The target was a thioredoxin from Gammaproteobacteria: MRIKHLLSIGLLLLLSVQTHGETAIPADLLSEIRSAAKTSEGDIIYIDFWASWCKPCRKSFPWMNAMHKKYQTRGFKVLAVNVDKERALADKFLKNTPTEFPIFYDPEGRLAKAFKLQGMPSSFMIDDKGQILSAHKGFFESRTPSYEKEIQSLLTQYLPTRQSSTKKRASR

The starting binder was a 116-residue nanobody: EVQLVESGGGLVQAGGSLRLSCAASGSISDFFNMGWYRQAPGKQRVVVASIIMGIYTFYSNSVKGRFTISRDNAKNTVYLQMNSLKPEDTAVYYCWLRDDFGEDYWGQGTQVTVSS

The site centred on target residues Ile132 to Lys137, mostly a strand, together with Phe115, Lys116, Gln118, Phe124, Phe140 and Arg143. The nanobody's CDR1 met the strand at Ala135 to Lys137, CDR2 covered the largely nonpolar surface around Ile132, and CDR3 reached Phe140 and Arg143. Numbering is sequential along each chain and follows no antibody scheme.

All structures and outcomes here were computed, and none was confirmed by experiment. Each variant was made from the best design so far, the incumbent, and compared with it.

## Met53Ser

Met53Ser, in CDR2, greatly reduced predicted binding. The methionine had lain against target Gln118, Phe124 and Ala135, whereas serine kept no consistent contact. A short polar side chain probably could not reach or cover this partly hydrophobic patch.

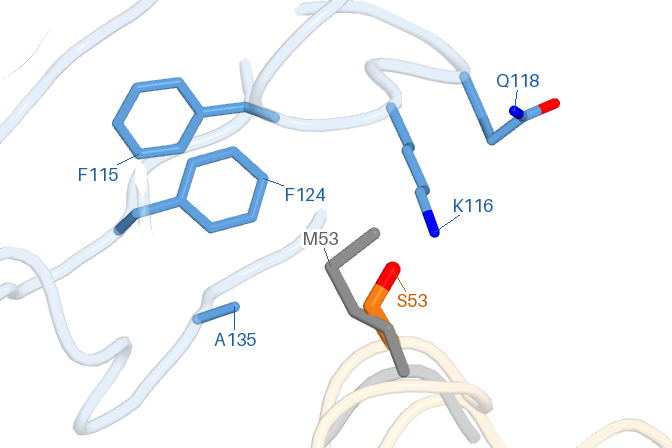
Met53Ser, with the old side chain in gray, the new one in orange, and target residues including Gln118, Phe124 and Ala135 in blue. In every panel, a dashed line is a polar contact in that particular model; the text goes by what most predictions agree on, which may be fewer bonds.

## Arg98Gln

Predicted binding improved with Arg98Gln in CDR3, and this variant became the incumbent. Arginine had formed a hydrogen bond to target His136 and a salt bridge with Glu150, while glutamine only grazed Ala135 and His136. The contacts do not explain the gain, though desolvating and ordering a long charged side chain can cost more than its interactions return.

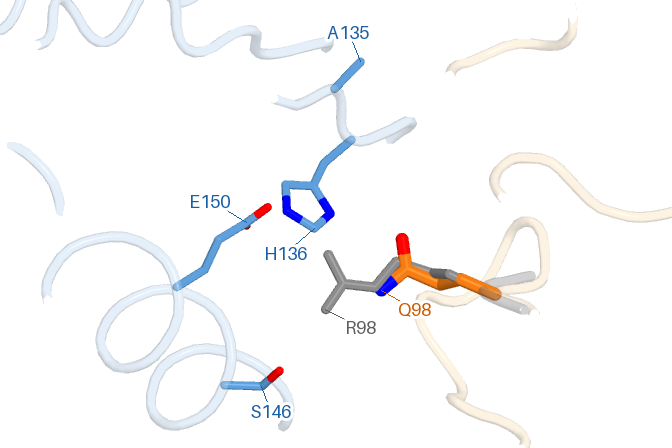
Arg98Gln beside target Ala135, His136, Ser146 and Glu150.

## Phe58Asn

The CDR2 mutation Phe58Asn reduced predicted binding sharply. Asparagine retained the ring's contact with target Leu133 and added a hydrogen bond to the Ile132 backbone, and binder Thr57 gained one to the backbone of target Gly21. However, binder Ile52 lost its packing against target Ile132. The new polar bonds apparently could not replace hydrophobic coverage here.

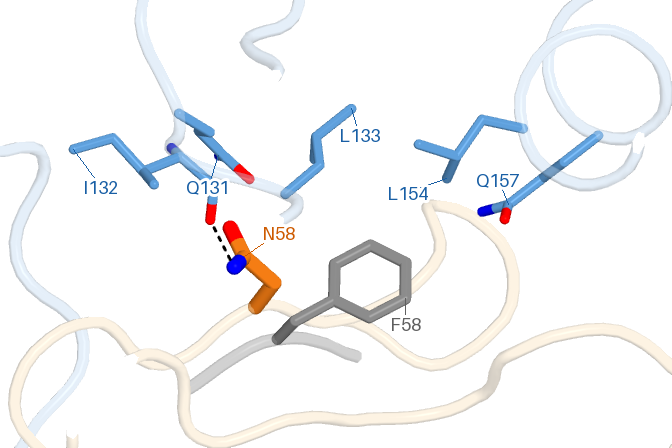
Phe58Asn with target Gln131, Ile132, Leu133, Leu154 and Gln157.

## Asn33Leu

With Asn33Leu in CDR1, predicted binding was much reduced. Asparagine had hydrogen-bonded to the backbone of target Ala135, which leucine's similarly sized but nonpolar side chain cannot do. The variant could not be placed reliably on the target, so the missing bond is only a likely explanation.

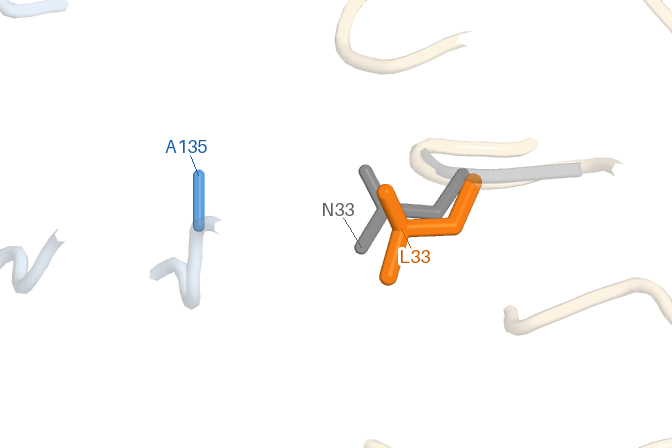
Asn33Leu laid onto the earlier design's pose, next to target Ala135.

## Glu103Gln

Glu103Gln, in CDR3, left predicted binding essentially unchanged and was not kept. The salt bridge with target Arg143 became a hydrogen bond, and binder Phe58 picked up a contact with target Leu154. The negative charge therefore seemed dispensable.

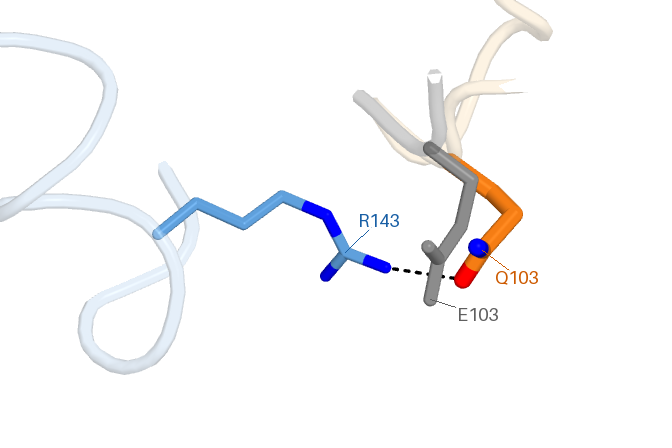
Glu103Gln and target Arg143.

## Phe101Asp

A large reduction in predicted binding followed Phe101Asp in CDR3. The phenylalanine had rested against target Phe140, and with aspartate the model found no trustworthy arrangement of the complex. A small carboxylate that prefers water was presumably a poor partner for that aromatic ring.

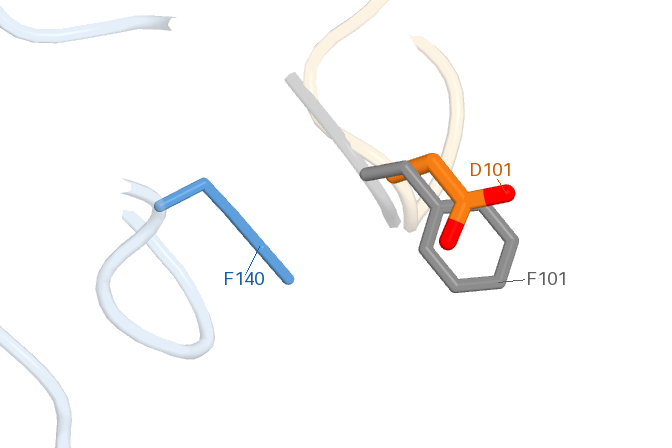
Phe101Asp superimposed on the earlier design's pose, with target Phe140.

## Tyr56Thr

In CDR2, Tyr56Thr strongly reduced predicted binding. Tyrosine had packed against target Thr23 and Ile132 and hydrogen-bonded to the Phe115 backbone. The variant's placement was too uncertain to interpret, but threonine is much shorter and probably could not fill the space the ring had occupied.

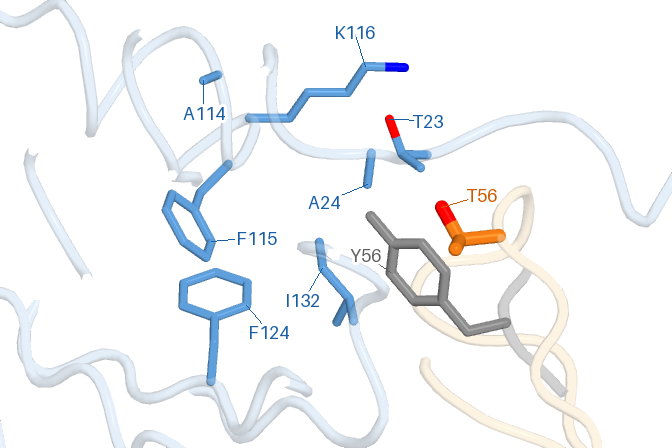
Tyr56Thr among target residues including Thr23, Phe115, Lys116 and Ile132.

## Tyr56Phe

At the same position, Tyr56Phe improved predicted binding and was carried forward with Gln98. Removing the hydroxyl gave up the bond to the target's Phe115 backbone, and the ring now lay against Glu22, Phe115 and Lys116, leaving Thr23 but keeping Ile132. Binder Val46, Met53 and Phe58 also gained contacts with target Gln157, Lys116 and Gln131, respectively. The ring may have settled better without a polar tip to satisfy.

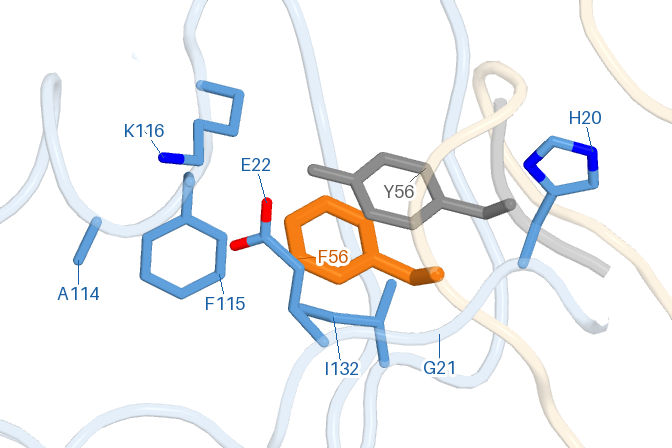
Tyr56Phe among target residues including Glu22, Phe115, Lys116 and Ile132.

## Phe32Tyr

Phe32Tyr, in CDR1, gave improved predicted binding and joined Gln98 and Phe56 in the incumbent. Both rings lay along target Ala135, His136 and Lys137, so the contacts offer no clear reason. A hydroxyl may suit these fairly polar surroundings, although it made no identified hydrogen bond to the target.

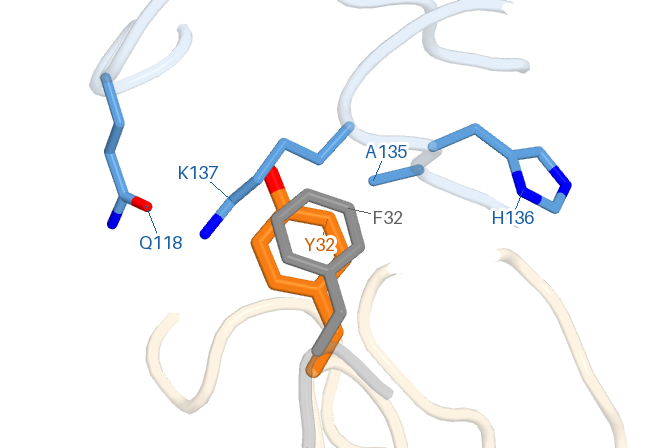
Phe32Tyr with target Gln118, Ala135, His136 and Lys137.

## Tyr32Gly

Predicted binding was greatly reduced by Tyr32Gly. With no side chain, this CDR1 position lost its hold on target Ala135 to Lys137. Binder Asp30 replaced Asp100 as the salt-bridge partner of target Lys137, and the binder gained a hydrogen bond from Thr57 to the target's Thr23 backbone while losing one from framework Gln44 to the backbone of target Ser153. These exchanges apparently did not make up for the ring, and glycine may also have loosened the loop.

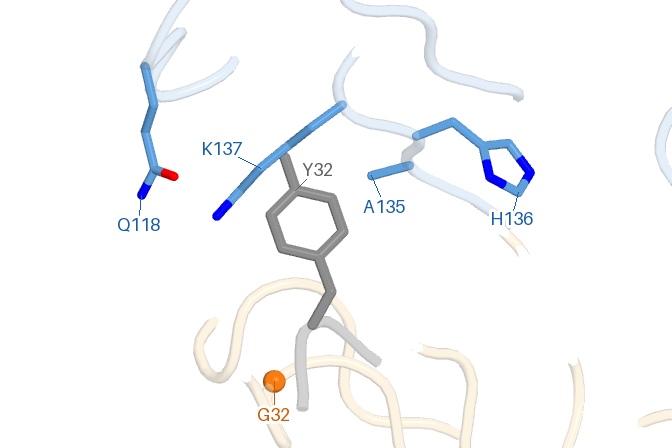
Tyr32Gly beside target Gln118 and Ala135 to Lys137.

## Tyr32Trp

Tyr32Trp reduced predicted binding by a wide margin. Tryptophan stayed against target Lys137 and hydrogen-bonded to the Ala135 backbone, but lacked tyrosine's packing with Ala135 and His136. Further away, binder Gln44 lost target Ser153 and Thr156, and binder Thr57 lost its main-chain bond with target Thr23. The larger ring may have shifted how the whole nanobody sat.

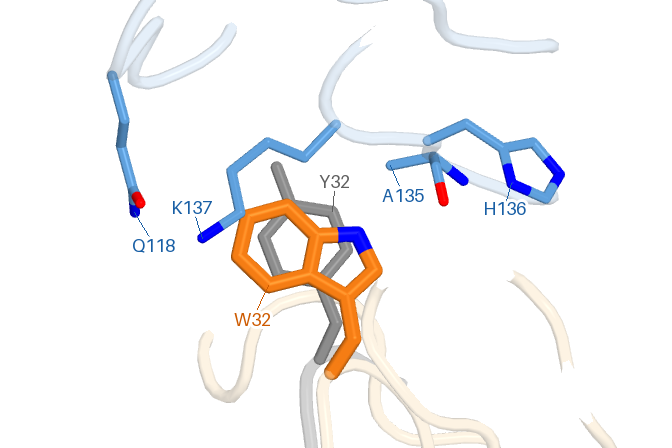
Tyr32Trp with target Gln118, Ala135, His136 and Lys137.

## Glu103Arg

The charge reversal Glu103Arg, in CDR3, reduced predicted binding. In this incumbent the glutamate only brushed target Arg143, and arginine did the same, while binder Gln44 and Val46 lost contacts with the target helix carrying Ser153, Thr156 and Gln157. Since neutral glutamine had been tolerated, repulsion from Arg143 is plausible, but the local contacts do not establish it.

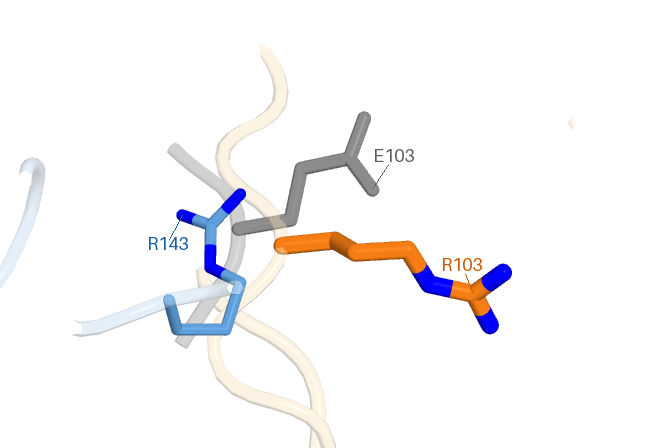
Glu103Arg near target Arg143.

## Phe56His

With Phe56His in CDR2, predicted binding was severely reduced. Phenylalanine had nestled against target Phe115, Lys116 and Ile132, whereas the histidine variant had no dependable position on the target. Aromaticity alone seemed insufficient, perhaps because imidazole is smaller and much more polar than a phenyl ring.

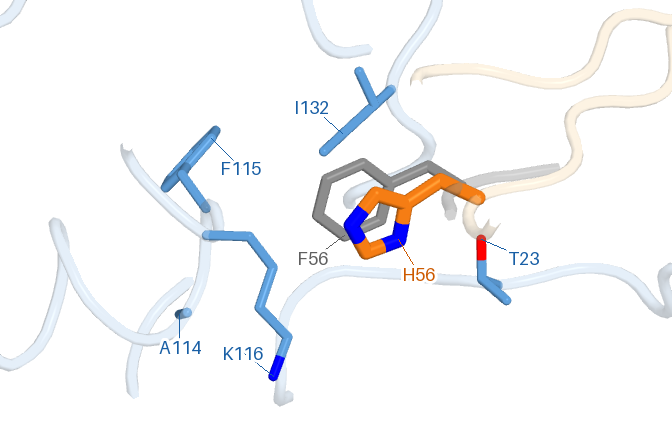
Phe56His laid onto the earlier design's pose, with target residues including Phe115, Lys116 and Ile132.

## Tyr32Ala

Tyr32Ala, in CDR1, brought a large reduction in predicted binding. The methyl group maintained none of the ring's contacts with target Ala135 to Lys137. Binder Gln44, Tyr59 and Asp100 also lost polar interactions with target Ser153, His20 and Lys137, respectively. Because alanine fared like glycine, the missing ring is a likelier cause than loop flexibility alone.

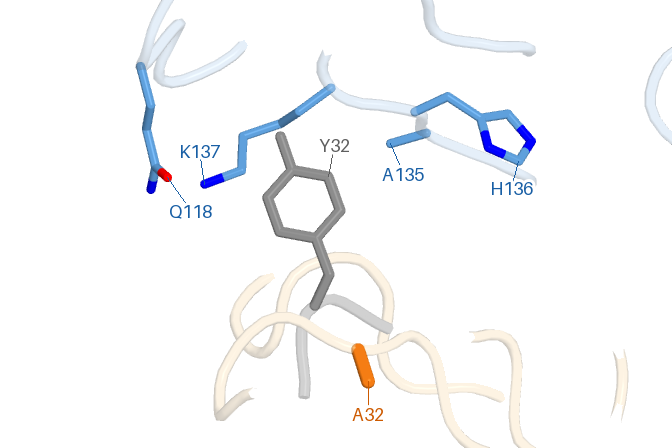
Tyr32Ala next to target Gln118 and Ala135 to Lys137.

## Gly102Leu

In CDR3, Gly102Leu markedly reduced predicted binding. Glycine's backbone had hydrogen-bonded to target Arg143, and leucine instead leaned on His136 and Tyr147. Binder Glu103 gained packing against target Arg143, but binder Gln44 lost target Ser153 and Thr156, and binder Tyr59 lost its bond to target His20. Accommodating a side chain may have distorted the loop and disturbed distant contacts.

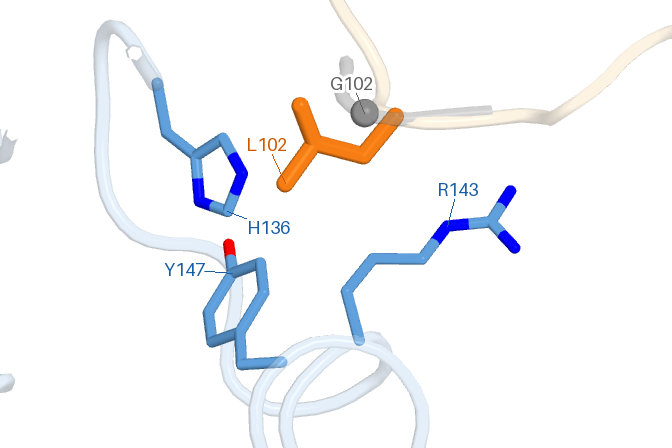
Gly102Leu with target His136, Arg143 and Tyr147.

## Phe56Tyr

Phe56Tyr, which restored the starting CDR2 residue, greatly reduced predicted binding. Tyrosine hydrogen-bonded to the target backbone at Ala114 and Phe115 and kept Ile132, but traded packing against Phe115 and Lys116 for Thr23. Binder Lys64 gained a bond to target Gln131, while binder Gln44 lost its helix contacts and Thr57 its main-chain bond with target Thr23. Satisfying the hydroxyl seemed to come at the expense of the wider fit.

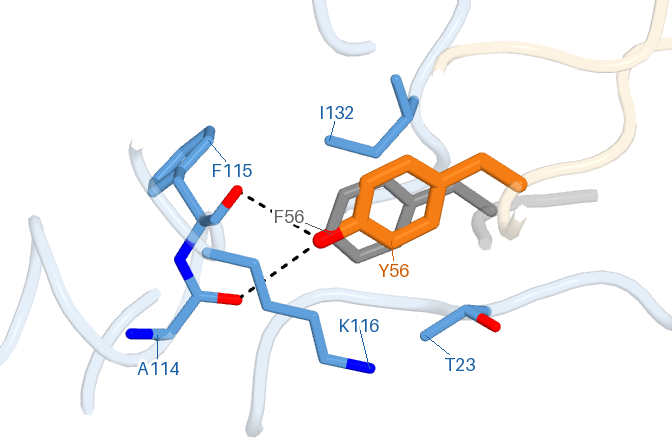
Phe56Tyr with target Thr23, Ala114, Phe115, Lys116 and Ile132.

## The resulting design

The best design combined Phe32Tyr, Tyr56Phe and Arg98Gln. Its predicted binding was greatly improved over the start, and its interface was modelled with confidence.

Its sequence was: EVQLVESGGGLVQAGGSLRLSCAASGSISDFYNMGWYRQAPGKQRVVVASIIMGIFTFYSNSVKGRFTISRDNAKNTVYLQMNSLKPEDTAVYYCWLQDDFGEDYWGQGTQVTVSS

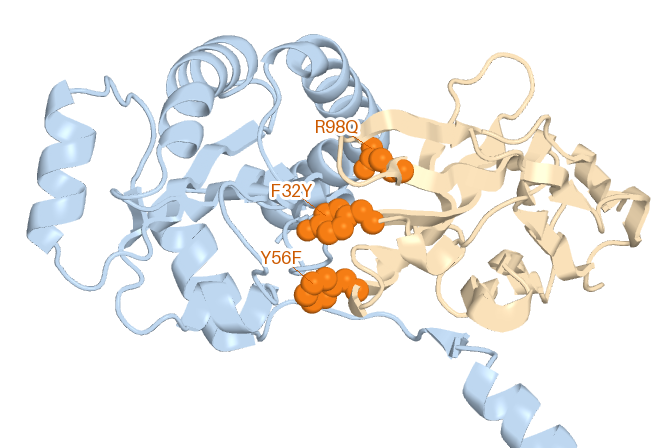
The whole final complex, with the target in pale blue, the binder in pale orange, and side chains that differ from the start as orange spheres.

## What the target wants

The predictions favored a hydrophobic CDR2 face, with Met53 reaching target Phe124, Phe56 against target Phe115, Lys116 and Ile132, and Phe58 on target Leu133. Along the target strand they favored binder Asn33 to bond the backbone and a six-membered ring at binder position 32, preferably tyrosine. In CDR3 they favored Phe101 against target Phe140, glycine at 102, and glutamine over arginine at 98, while 103 accepted glutamate or glutamine. Framework contacts with the target's N-terminal segment and its Ser153 to Gln157 helix extended the modelled interface, but were never mutated directly.

The changes to avoid, by these predictions, were small or polar replacements at the binder's hydrophobic positions, a hydroxyl on the ring at 56, a tiny or oversized residue at 32, leucine at 33 or 102, and arginine at 103. Extra hydrogen bonds repeatedly failed to offset lost packing, so the predictions favored getting the size and fit of the rings right first.